# An antibody Fv against L-rhamnose mutarotase

The binder covers a surface of L-rhamnose mutarotase built from helices and neighbouring loops. The helices display proline, valine and alanine beside charged side chains, while the loops are rich in arginine and aspartate. All structures and binding changes described here come from computation, and none has been checked by experiment.

Target sequence: MRVALHTKVRADRVAEYEAAHREVPAELTAAIRAAGASSWTIWRSGTDLFHVLECEDYARLLAELEQLPVNVAWQARMAESLDVVHDYSGAGADAGLPLVWELP

Starting binder: VH: QVQLVQSGAEVKKPGASVKVSCKGSGYDFFAYRIHWVRQAPGQRLEWIGEIFPYFKDEKYNQKFKGRVTLTVDISASTAYMELSSLRSEDTAVYYCARRNYYKYGPLDIWGQGTLVTVSS VL: DVVMTQSPLSLPVTPGEPASISCRSSQSLQSSNGNNYLNWYLQKPGQSPQLLIYGASNRASGVPDRFSGSGSGTDFTLKISRVEAEDVGVYYCMQSDYDPFTFGQGTKVEIK

This is the structural model for those sequences.
Amino acid sequence: MRVALHTKVRADRVAEYEAAHREVPAELTAAIRAAGASSWTIWRSGTDLFHVLECEDYARLLAELEQLPVNVAWQARMAESLDVVHDYSGAGADAGLPLVWELP
Amino acid sequence: QVQLVQSGAEVKKPGASVKVSCKGSGYDFFAYRIHWVRQAPGQRLEWIGEIFPYFKDEKYNQKFKGRVTLTVDISASTAYMELSSLRSEDTAVYYCARRNYYKYGPLDIWGQGTLVTVSS
Amino acid sequence: DVVMTQSPLSLPVTPGEPASISCRSSQSLQSSNGNNYLNWYLQKPGQSPQLLIYGASNRASGVPDRFSGSGSGTDFTLKISRVEAEDVGVYYCMQSDYDPFTFGQGTKVEIK
């Protein structure tokens, strides 16, 4: 399934956010793939972040990552750069931008 | 209960080094930055630096750069601050504190403090 | 470094009366989303600092509602609506937005 997300970075933390994503831990990327994600891309426009990810089951992906130490630590690091720390671990219901159109 | 427990008071001579320990319990030690702050007699609180236990990210107040080393032992849930080339003006109570990453980043839990006395 | 300036530095109070402490920063502590990175601590005699207020106006867990924080940008205030004997100690403001983190000089609150 494909999921699109919209998140926000603090205006004064854009450089930190981007620098951290140049060095995503191999443990985290391996865990994301093991939880069923085949791709995850993040685009930025100003302070707006747009994610597109492909996974088997998004609710399961979140559940498998929620308590994993590398992900807990990563979310704690990201919380300092994000404009509002939403309940990432429990916010599955607020996930996903509605799909408008897809090329057949 | 969440707490930070520090090692006991130390008396040192000028030019020596001191290493203060800070053991965390009751929370996920690996995920919260540990900050170090000192208070010399009659002086305001002074920030020394921070370490992120999981990723080992370190930041130092430039005033102490080259003299202070922050480390962690995650398996022991313990942070350490080592201050070298001690001077009499380094006499202070040294605190460790946990930085809460939720909203505004306050130092929400503090250790009991460790008195370091530097005298000849 | 961001300079934090407290006023007054000494505040003798009568129990039951209100108290007010001012904190000013040399740079704005307000982020682009309107949040203020200003915290208040109480250090009781012989104790380590304890968090009272975070984000300028949010009471930490277990802090009585007689404590309140206000202000934004560069000017902040801590108020105690009715001072109690257990409120004596030194109050510090701290900014947590710029490295290094910096504290005010402290305000000593004591019963007269």
């Amino acid at each position: 399934m494909r999921v699109a997300l919209h998140t926000k970075v603090r205006a004064d933390r854009v450089a930190e956010y981007e620098a951290a994503h140049r060095e995503v831990p191999a443990e985290l990327t391996a865990a994301i793939r093991a939880a069923g994600a085949s791709s995850w891309t993040i685009w930025r426009s100003g302070t707006d972040l747009f994610h597109v990810l492909e996974c088997e089951d998004y609710a399961r992906l979140l559940a498998e990552l929620e308590q994993l130490p590398v992900n807990v630590a990563w979310q704690a690091r990201m919380a300092e750069s994000l404009d509002v720390v939403h309940d990432y671990s429990g916010a599955g219901a607020d996930a996903g931008l509605p799909l408008v159109w897809e090329l057949p | 209960q969440v707490q930070l427990v520090q090692s006991g008071a130390e008396v040192k001579k000028p030019g020596a080094s001191v290493k203060v320990s800070c053991k965390g319990s009751g929370y996920d030690f690996f995920a919260y930055r540990i900050h170090w702050v000192r208070q010399a007699p009659g002086q305001r609180l002074e920030w020394i630096g921070e370490i992120f236990p999981y990723f080992k990210d370190e930041k130092y107040n430039q005033k102490f750069k080259g003299r202070v080393t922050l480390t962690v032992d995650i398996s022991a849930s313990t942070a350490y601050m080592e201050l070298s080339s001690l001077r009499s003006e380094d006499t202070a109570v040294y605190y460790c504190a946990r930085r809460n990453y939720y909203k505004y980043g306050p130092l929400d839990i503090w250790g009991q403090g460790t008195l370091v006395t530097v005298s000849s | 470094d961001v300079v934090m300036t407290q006023s007054p530095l000494s505040l003798p109070v009568t129990p039951g009366e209100p108290a007010s402490i001012s904190c000013r920063s040399s740079q704005s502590l307000q982020s682009s989303n309107g949040n203020n990175y200003l915290n208040w601590y109480l250090q009781k005699p012989g104790q380590s600092p304890q968090l009272l207020i975070y984000g300028a106006s949010n009471r930490a867990s277990g802090v009585p509602d007689r404590f309140s924080g206000s202000g934004s940008g560069t000017d902040f205030t801590l108020k105690i609506s009715r001072v109690e004997a257990e409120d004596v100690g030194v109050y510090y403001c701290m900014q947590s937005d710029y490295d290094p983190f910096t504290f005010g000089q402290g305000t000593k609150v004591e019963i007269k």

Binder residues are marked HC (heavy chain) or LC (light chain), and unmarked residues belong to the target. Numbering is sequential along each chain, following no antibody scheme.

At the start, HC Phe30, HC Phe52, HC Tyr54, HC Phe55 and HC Tyr101 lie over the helical face around Ala73. HC Asp57 pairs with Arg77, and HC Arg33 and HC Arg99 with Glu80. The light chain meets the loops at Arg10, Arg13 and Asp83. Each mutant is made from, and compared with, the parent, meaning the best design so far.

## 1. HC Arg33 to Tyr, LC Asp97 to Phe

Changing HC Arg33 to Tyr and LC Asp97 to Phe leaves predicted binding about the same. The tyrosine rests against Glu80 where the arginine formed a salt bridge. The phenylalanine gives up salt bridges to Arg10 and Arg13, but removes a negative charge near Asp12 and lies against Arg10, with a backbone hydrogen bond. Gains and losses may cancel, and the parent is kept.

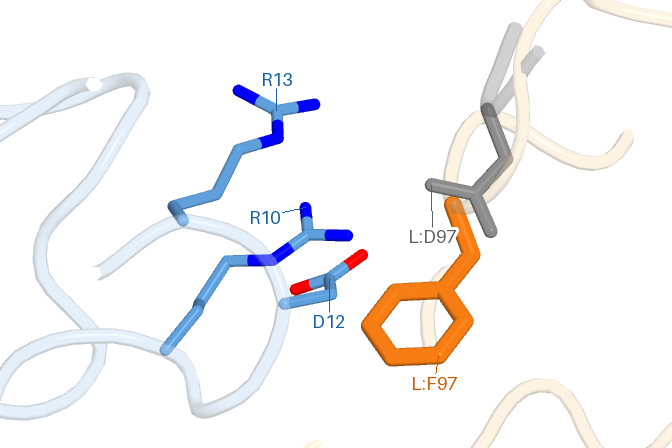
LC Asp97 to Phe is shown with the old side chain gray, the new one orange, and target Arg10, Asp12 and Arg13 blue. Here and below, any dashes link polar atoms that lie close in one sampled model; a bond that most other predictions lack is treated as absent in the text.

## 2. HC Asp57 to Arg, HC Arg99 to Lys, LC Asp97 to Leu

Together, HC Asp57 to Arg, HC Arg99 to Lys and LC Asp97 to Leu are predicted to weaken binding greatly. The original residues all form salt bridges, and the mutant cannot be placed reliably on the target. An arginine facing Arg77 would plausibly be repelled, but no single edit can be blamed. None is kept.

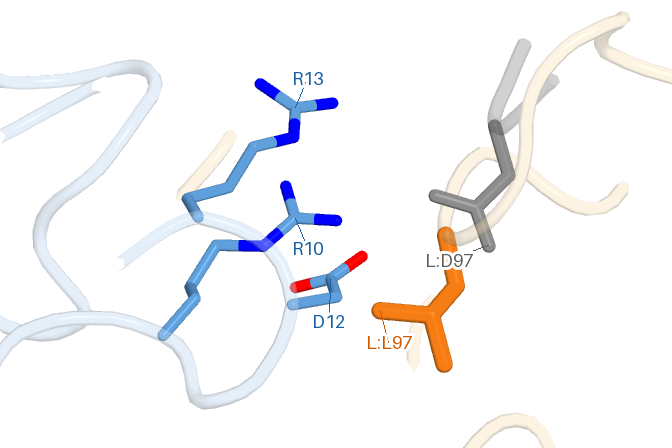
LC Asp97 to Leu is shown with target Arg10, Asp12 and Arg13.

## 3. HC Tyr101 to Ile, LC Tyr37 to Glu

The predicted effect of HC Tyr101 to Ile with LC Tyr37 to Glu is neutral. The isoleucine retains contact with Ala76 and also reaches Ala79 and Glu80. The glutamate makes a salt bridge to Arg10 in place of the tyrosine's hydrogen bond and packing. The new contacts seem worth about as much as the old, and the parent stands.

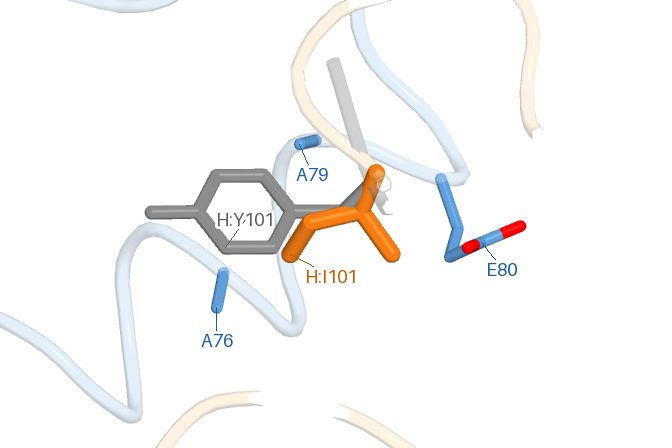
HC Tyr101 to Ile appears with target Ala76, Ala79 and Glu80.

## 4. HC Phe52 to Ile

With HC Phe52 changed to Ile, the mutant is far less likely to bind, by the model. The parent's ring spans Ala73, Ala76 and Arg77, whereas the mutant has no dependable bound arrangement. Alanines leave a shallow surface that a broad ring can cover, and a shorter, branched side chain probably cannot, although it too is hydrophobic. The phenylalanine stays.

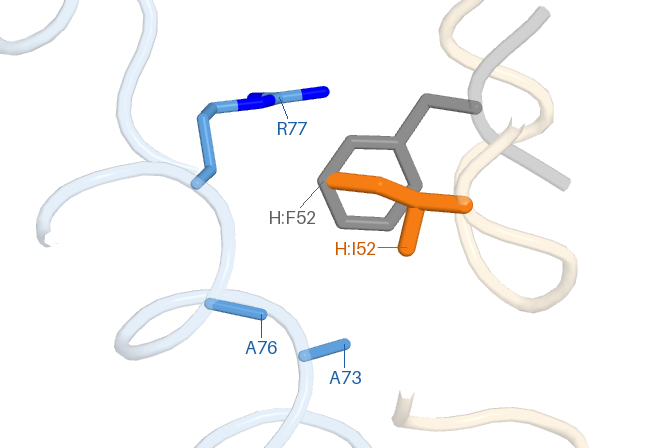
HC Phe52 to Ile is drawn with target Ala73, Ala76 and Arg77.

## 5. LC Ser32 to Asp, LC Asp97 to Phe

Combining LC Ser32 to Asp with LC Asp97 to Phe is predicted to strengthen binding. The phenylalanine again trades its predecessor's salt bridges and closeness to Asp12 for packing against Arg10. LC Asp32 only grazes Ala11, Thr47 and Asp83, but nearby LC Asn33 and LC Asn35 gain hydrogen bonds to Lys8 and Asp83, respectively.

The aspartate may help by settling its loop, or the phenylalanine may bring a benefit that the heavy-chain edit masks in mutant 1. Both edits enter the parent.

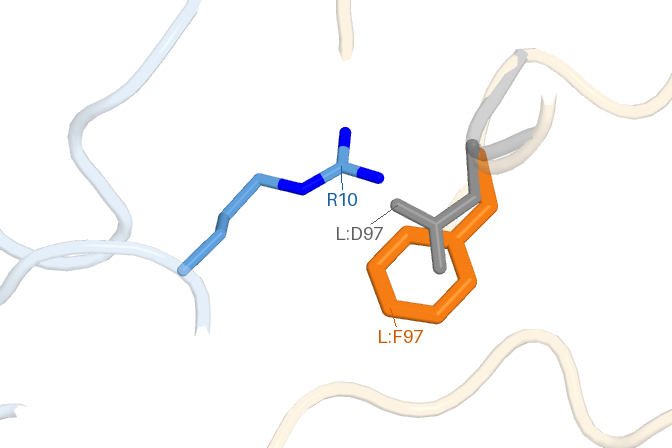
LC Asp97 to Phe is shown beside target Arg10, with the old binder laid onto the new pose.

## 6. LC Asp99 to Glu

LC Asp99 to Glu makes no appreciable difference to predicted binding. The aspartate only brushes Arg13, and the longer glutamate comes near the like charge of Glu80. Neither appears to contribute much, and the edit is dropped.

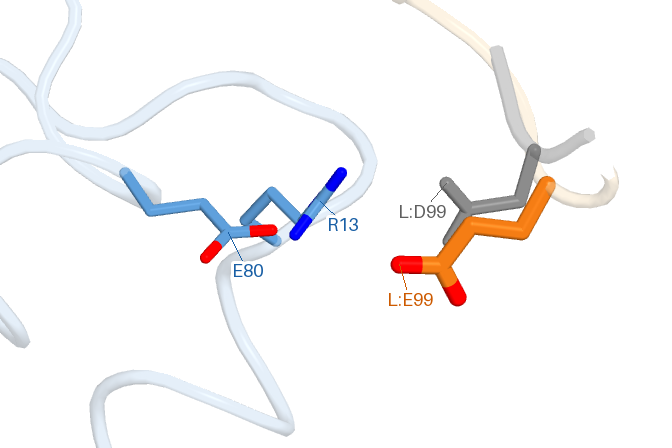
LC Asp99 to Glu appears with target Arg13 and Glu80.

## 7. LC Ser31 to Thr

For LC Ser31 to Thr, the predicted effect is positive. Threonine preserves the serine's hydrogen bond to Asp83 and adds packing against the same residue. Its extra methyl group probably fills a little space while leaving the hydroxyl available. The edit is carried forward.

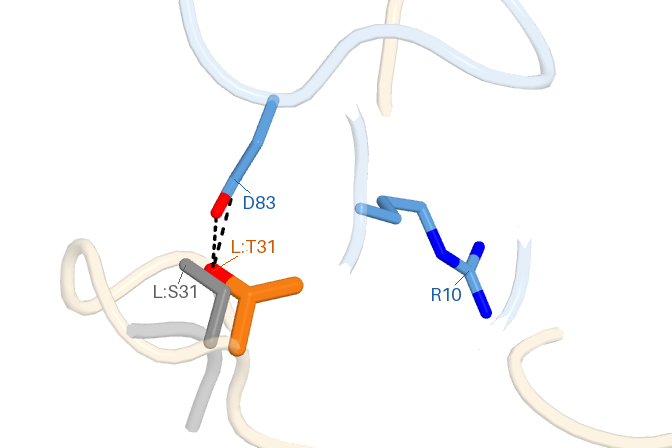
LC Ser31 to Thr is drawn with target Arg10 and Asp83.

## 8. HC Phe30 to Tyr, HC Ala31 to Pro

HC Phe30 to Tyr and HC Ala31 to Pro give a mutant that the model finds more likely to bind. The tyrosine keeps the ring's contacts with Pro69 and Val72 and extends to Ala73. The proline sits against Val72, which the alanine hardly reaches, and may also stiffen the loop. Elsewhere, Glu80 loses both a salt bridge with HC Lys59 and an unfavorable approach by HC Glu50.

Fuller coverage of the nonpolar patch is a likely explanation, though the share of each edit is unknown. This mutant becomes the parent.

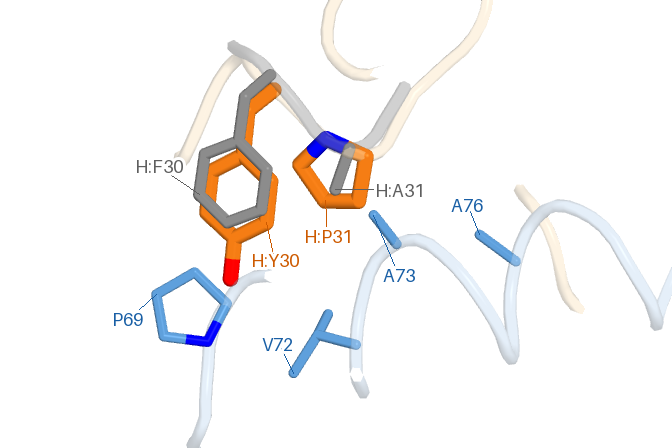
HC Phe30 to Tyr and HC Ala31 to Pro are shown with target Pro69, Val72, Ala73 and Ala76.

## 9. LC Asn35 to Lys

Predicted binding is essentially unchanged by LC Asn35 to Lys. The lysine keeps the hydrogen bond to the backbone of Asp83 but loses the one to its side chain, and LC Asn33 lets go of Lys8. A positive charge near Asp83 may compensate, although no salt bridge appears. The parent is retained.

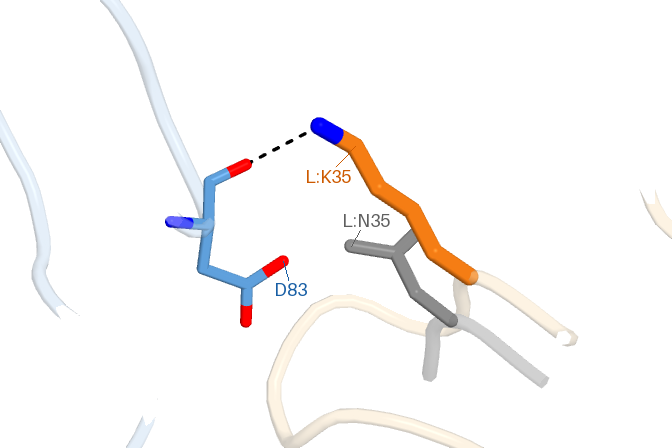
LC Asn35 to Lys appears beside target Asp83.

## 10. LC Asn33 to Arg

LC Asn33 to Arg is predicted to weaken binding. The asparagine side chain hydrogen-bonds to Lys8 and Asp83 and fits against Asp83 and Val84. Arginine keeps a backbone hydrogen bond to Asp83 and some packing, but loses the side-chain bonds and brings positive charge close to Lys8. Repulsion is a plausible cause, and the edit is discarded.

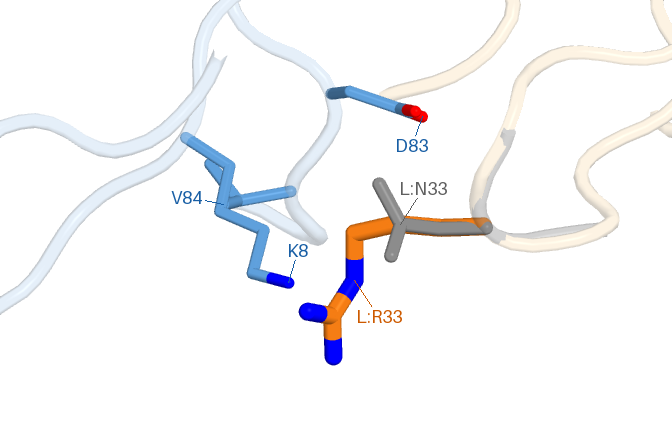
LC Asn33 to Arg is drawn with target Lys8, Asp83 and Val84.

## 11. HC Lys59 to Leu, HC Arg99 to Ser

The predicted effect of HC Lys59 to Leu with HC Arg99 to Ser is strongly negative, and no trustworthy complex emerges. Leucine would remove a like charge near Arg13, while serine cannot replace the arginine's salt bridge to Glu80. Mutant 2 also alters HC Arg99 and fares similarly, which points to that residue without isolating it. The parent stands.

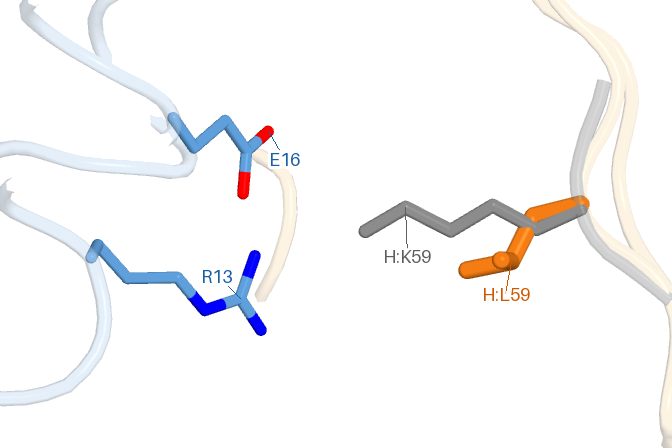
HC Lys59 to Leu is shown with target Arg13 and Glu16, with the mutant laid onto the parent's pose.

## 12. LC Asn33 to Gly, LC Tyr37 to His, LC Phe97 to Gly

A mutant carrying LC Asn33 to Gly, LC Tyr37 to His and LC Phe97 to Gly is modelled as about as likely to bind as the parent. The glycines lose their side-chain contacts but keep backbone hydrogen bonds, LC Gly33 to Asp83 and LC Gly97 to Arg10. The histidine, like the tyrosine, only skims Arg10.

Backbone bonding may therefore do much of the work here. The result also suggests that the trouble in mutant 10 is arginine's charge or bulk more than the loss of asparagine. These edits are not adopted.

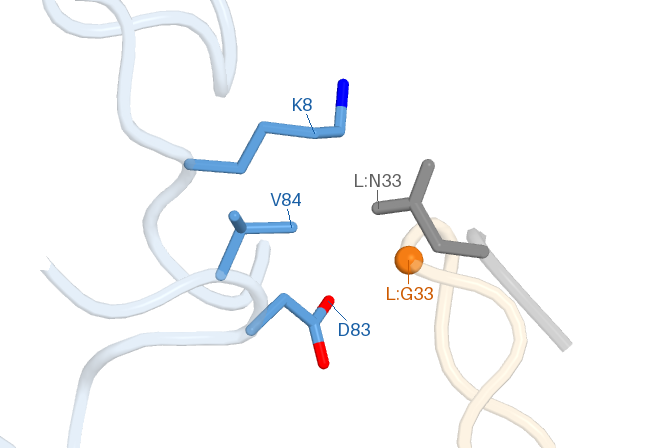
LC Asn33 to Gly appears with target Lys8, Asp83 and Val84.

## 13. HC Tyr30 to Leu, HC Tyr54 to Val, HC Asp57 to Trp

Predicted binding falls sharply with HC Tyr30 to Leu, HC Tyr54 to Val and HC Asp57 to Trp. In the parent, the tyrosines cover Pro69, Val70, Val72 and Ala73, and the aspartate pairs with Arg77. The mutant's position is too uncertain to assign contacts. Lost ring coverage or crowding by tryptophan could be responsible, and all the edits are set aside.

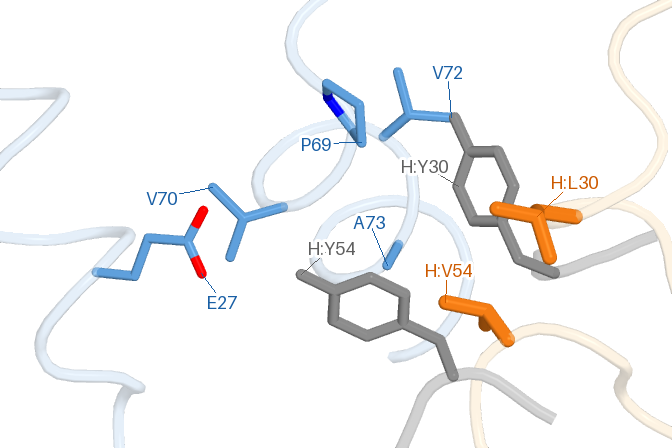
HC Tyr54 to Val and HC Tyr30 to Leu are drawn with target Glu27, Pro69, Val70, Val72 and Ala73.

## 14. LC Asn33 to Ser, LC Asn35 to Lys, LC Asp99 to Thr

LC Asn33 to Ser, LC Asn35 to Lys and LC Asp99 to Thr have a positive predicted effect together. The serine gives up Lys8 and Val84 but keeps backbone and side-chain hydrogen bonds to Asp83. The lysine still holds the backbone of Asp83, and LC Asp32 gains a backbone hydrogen bond to that residue. LC position 99 makes no lasting contact before or after.

The loop may now fit more closely around Asp83. The lysine alone is neutral in mutant 9, so the gain presumably involves the other edits or the combination. All three pass into the parent.

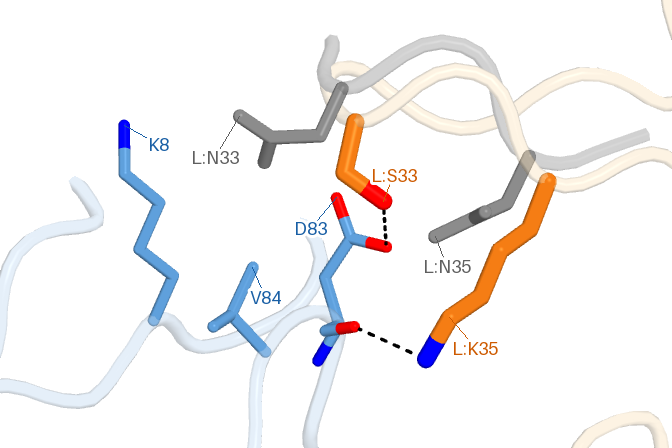
LC Asn33 to Ser and LC Asn35 to Lys are shown with target Lys8, Asp83 and Val84.

## 15. HC Asp57 to Leu, HC Glu58 to Asp

HC Asp57 to Leu with HC Glu58 to Asp leaves the prediction about level. Leucine lies against Arg77 in place of the salt bridge, HC position 58 has no stable contact either way, and HC Arg33 loses its salt bridge to Glu80. Neither ion pair seems indispensable, perhaps because packing along Arg77 compensates. The parent is kept.

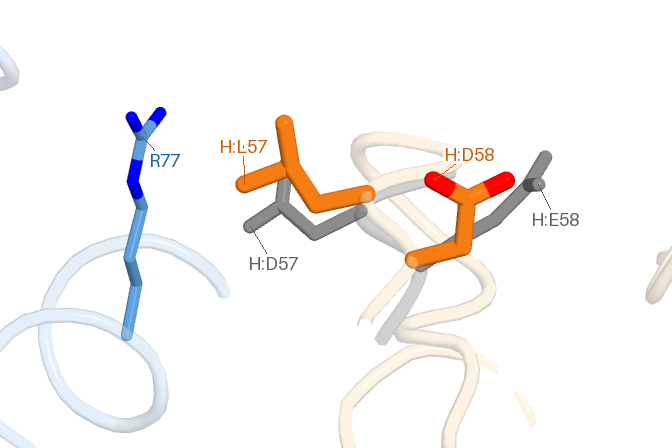
HC Asp57 to Leu and HC Glu58 to Asp appear with target Arg77.

## What the target wants from a binder

Mutant 14 is the best design overall, with a confidently modelled interface and far better predicted binding than the start. Its new residues are HC Tyr30, HC Pro31, LC Thr31, LC Asp32, LC Ser33, LC Lys35, LC Phe97 and LC Thr99.

Final binder: VH: QVQLVQSGAEVKKPGASVKVSCKGSGYDFYPYRIHWVRQAPGQRLEWIGEIFPYFKDEKYNQKFKGRVTLTVDISASTAYMELSSLRSEDTAVYYCARRNYYKYGPLDIWGQGTLVTVSS VL: DVVMTQSPLSLPVTPGEPASISCRSSQSLQTDSGKNYLNWYLQKPGQSPQLLIYGASNRASGVPDRFSGSGSGTDFTLKISRVEAEDVGVYYCMQSFYTPFTFGQGTKVEIK

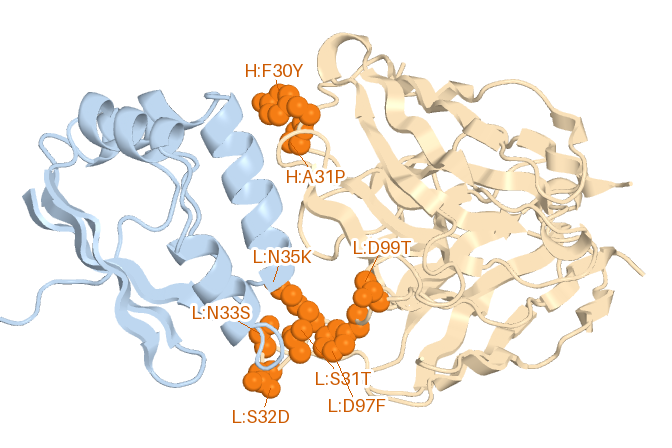
The final complex is shown with the target pale blue, the binder pale orange, and side chains that differ from the start as orange spheres.

On the helical face from Pro69 to Arg77, the predictions favor broad aromatic coverage. The evidence is clearest for HC Phe52, which works alongside HC Tyr54, HC Phe55 and the favored pairing of HC Tyr30 with HC Pro31. Opposite Glu80, they favor keeping HC Arg99, although it is never edited alone. The salt bridges of HC Arg33, HC Asp57 and LC Asp97 appear replaceable when packing takes their place.

At the loops, the predictions favor hydrogen bonding around Asp83, with threonine at LC position 31 and a small residue at LC position 33. Phenylalanine suits LC position 97, though its backbone bond to Arg10 may matter more than its ring. The changes to avoid, by the model, are isoleucine in place of HC Phe52 and arginine beside Lys8. On the less direct evidence of combined edits, it is also best to avoid a positive charge facing Arg77 and the loss of the rings at HC positions 30 and 54.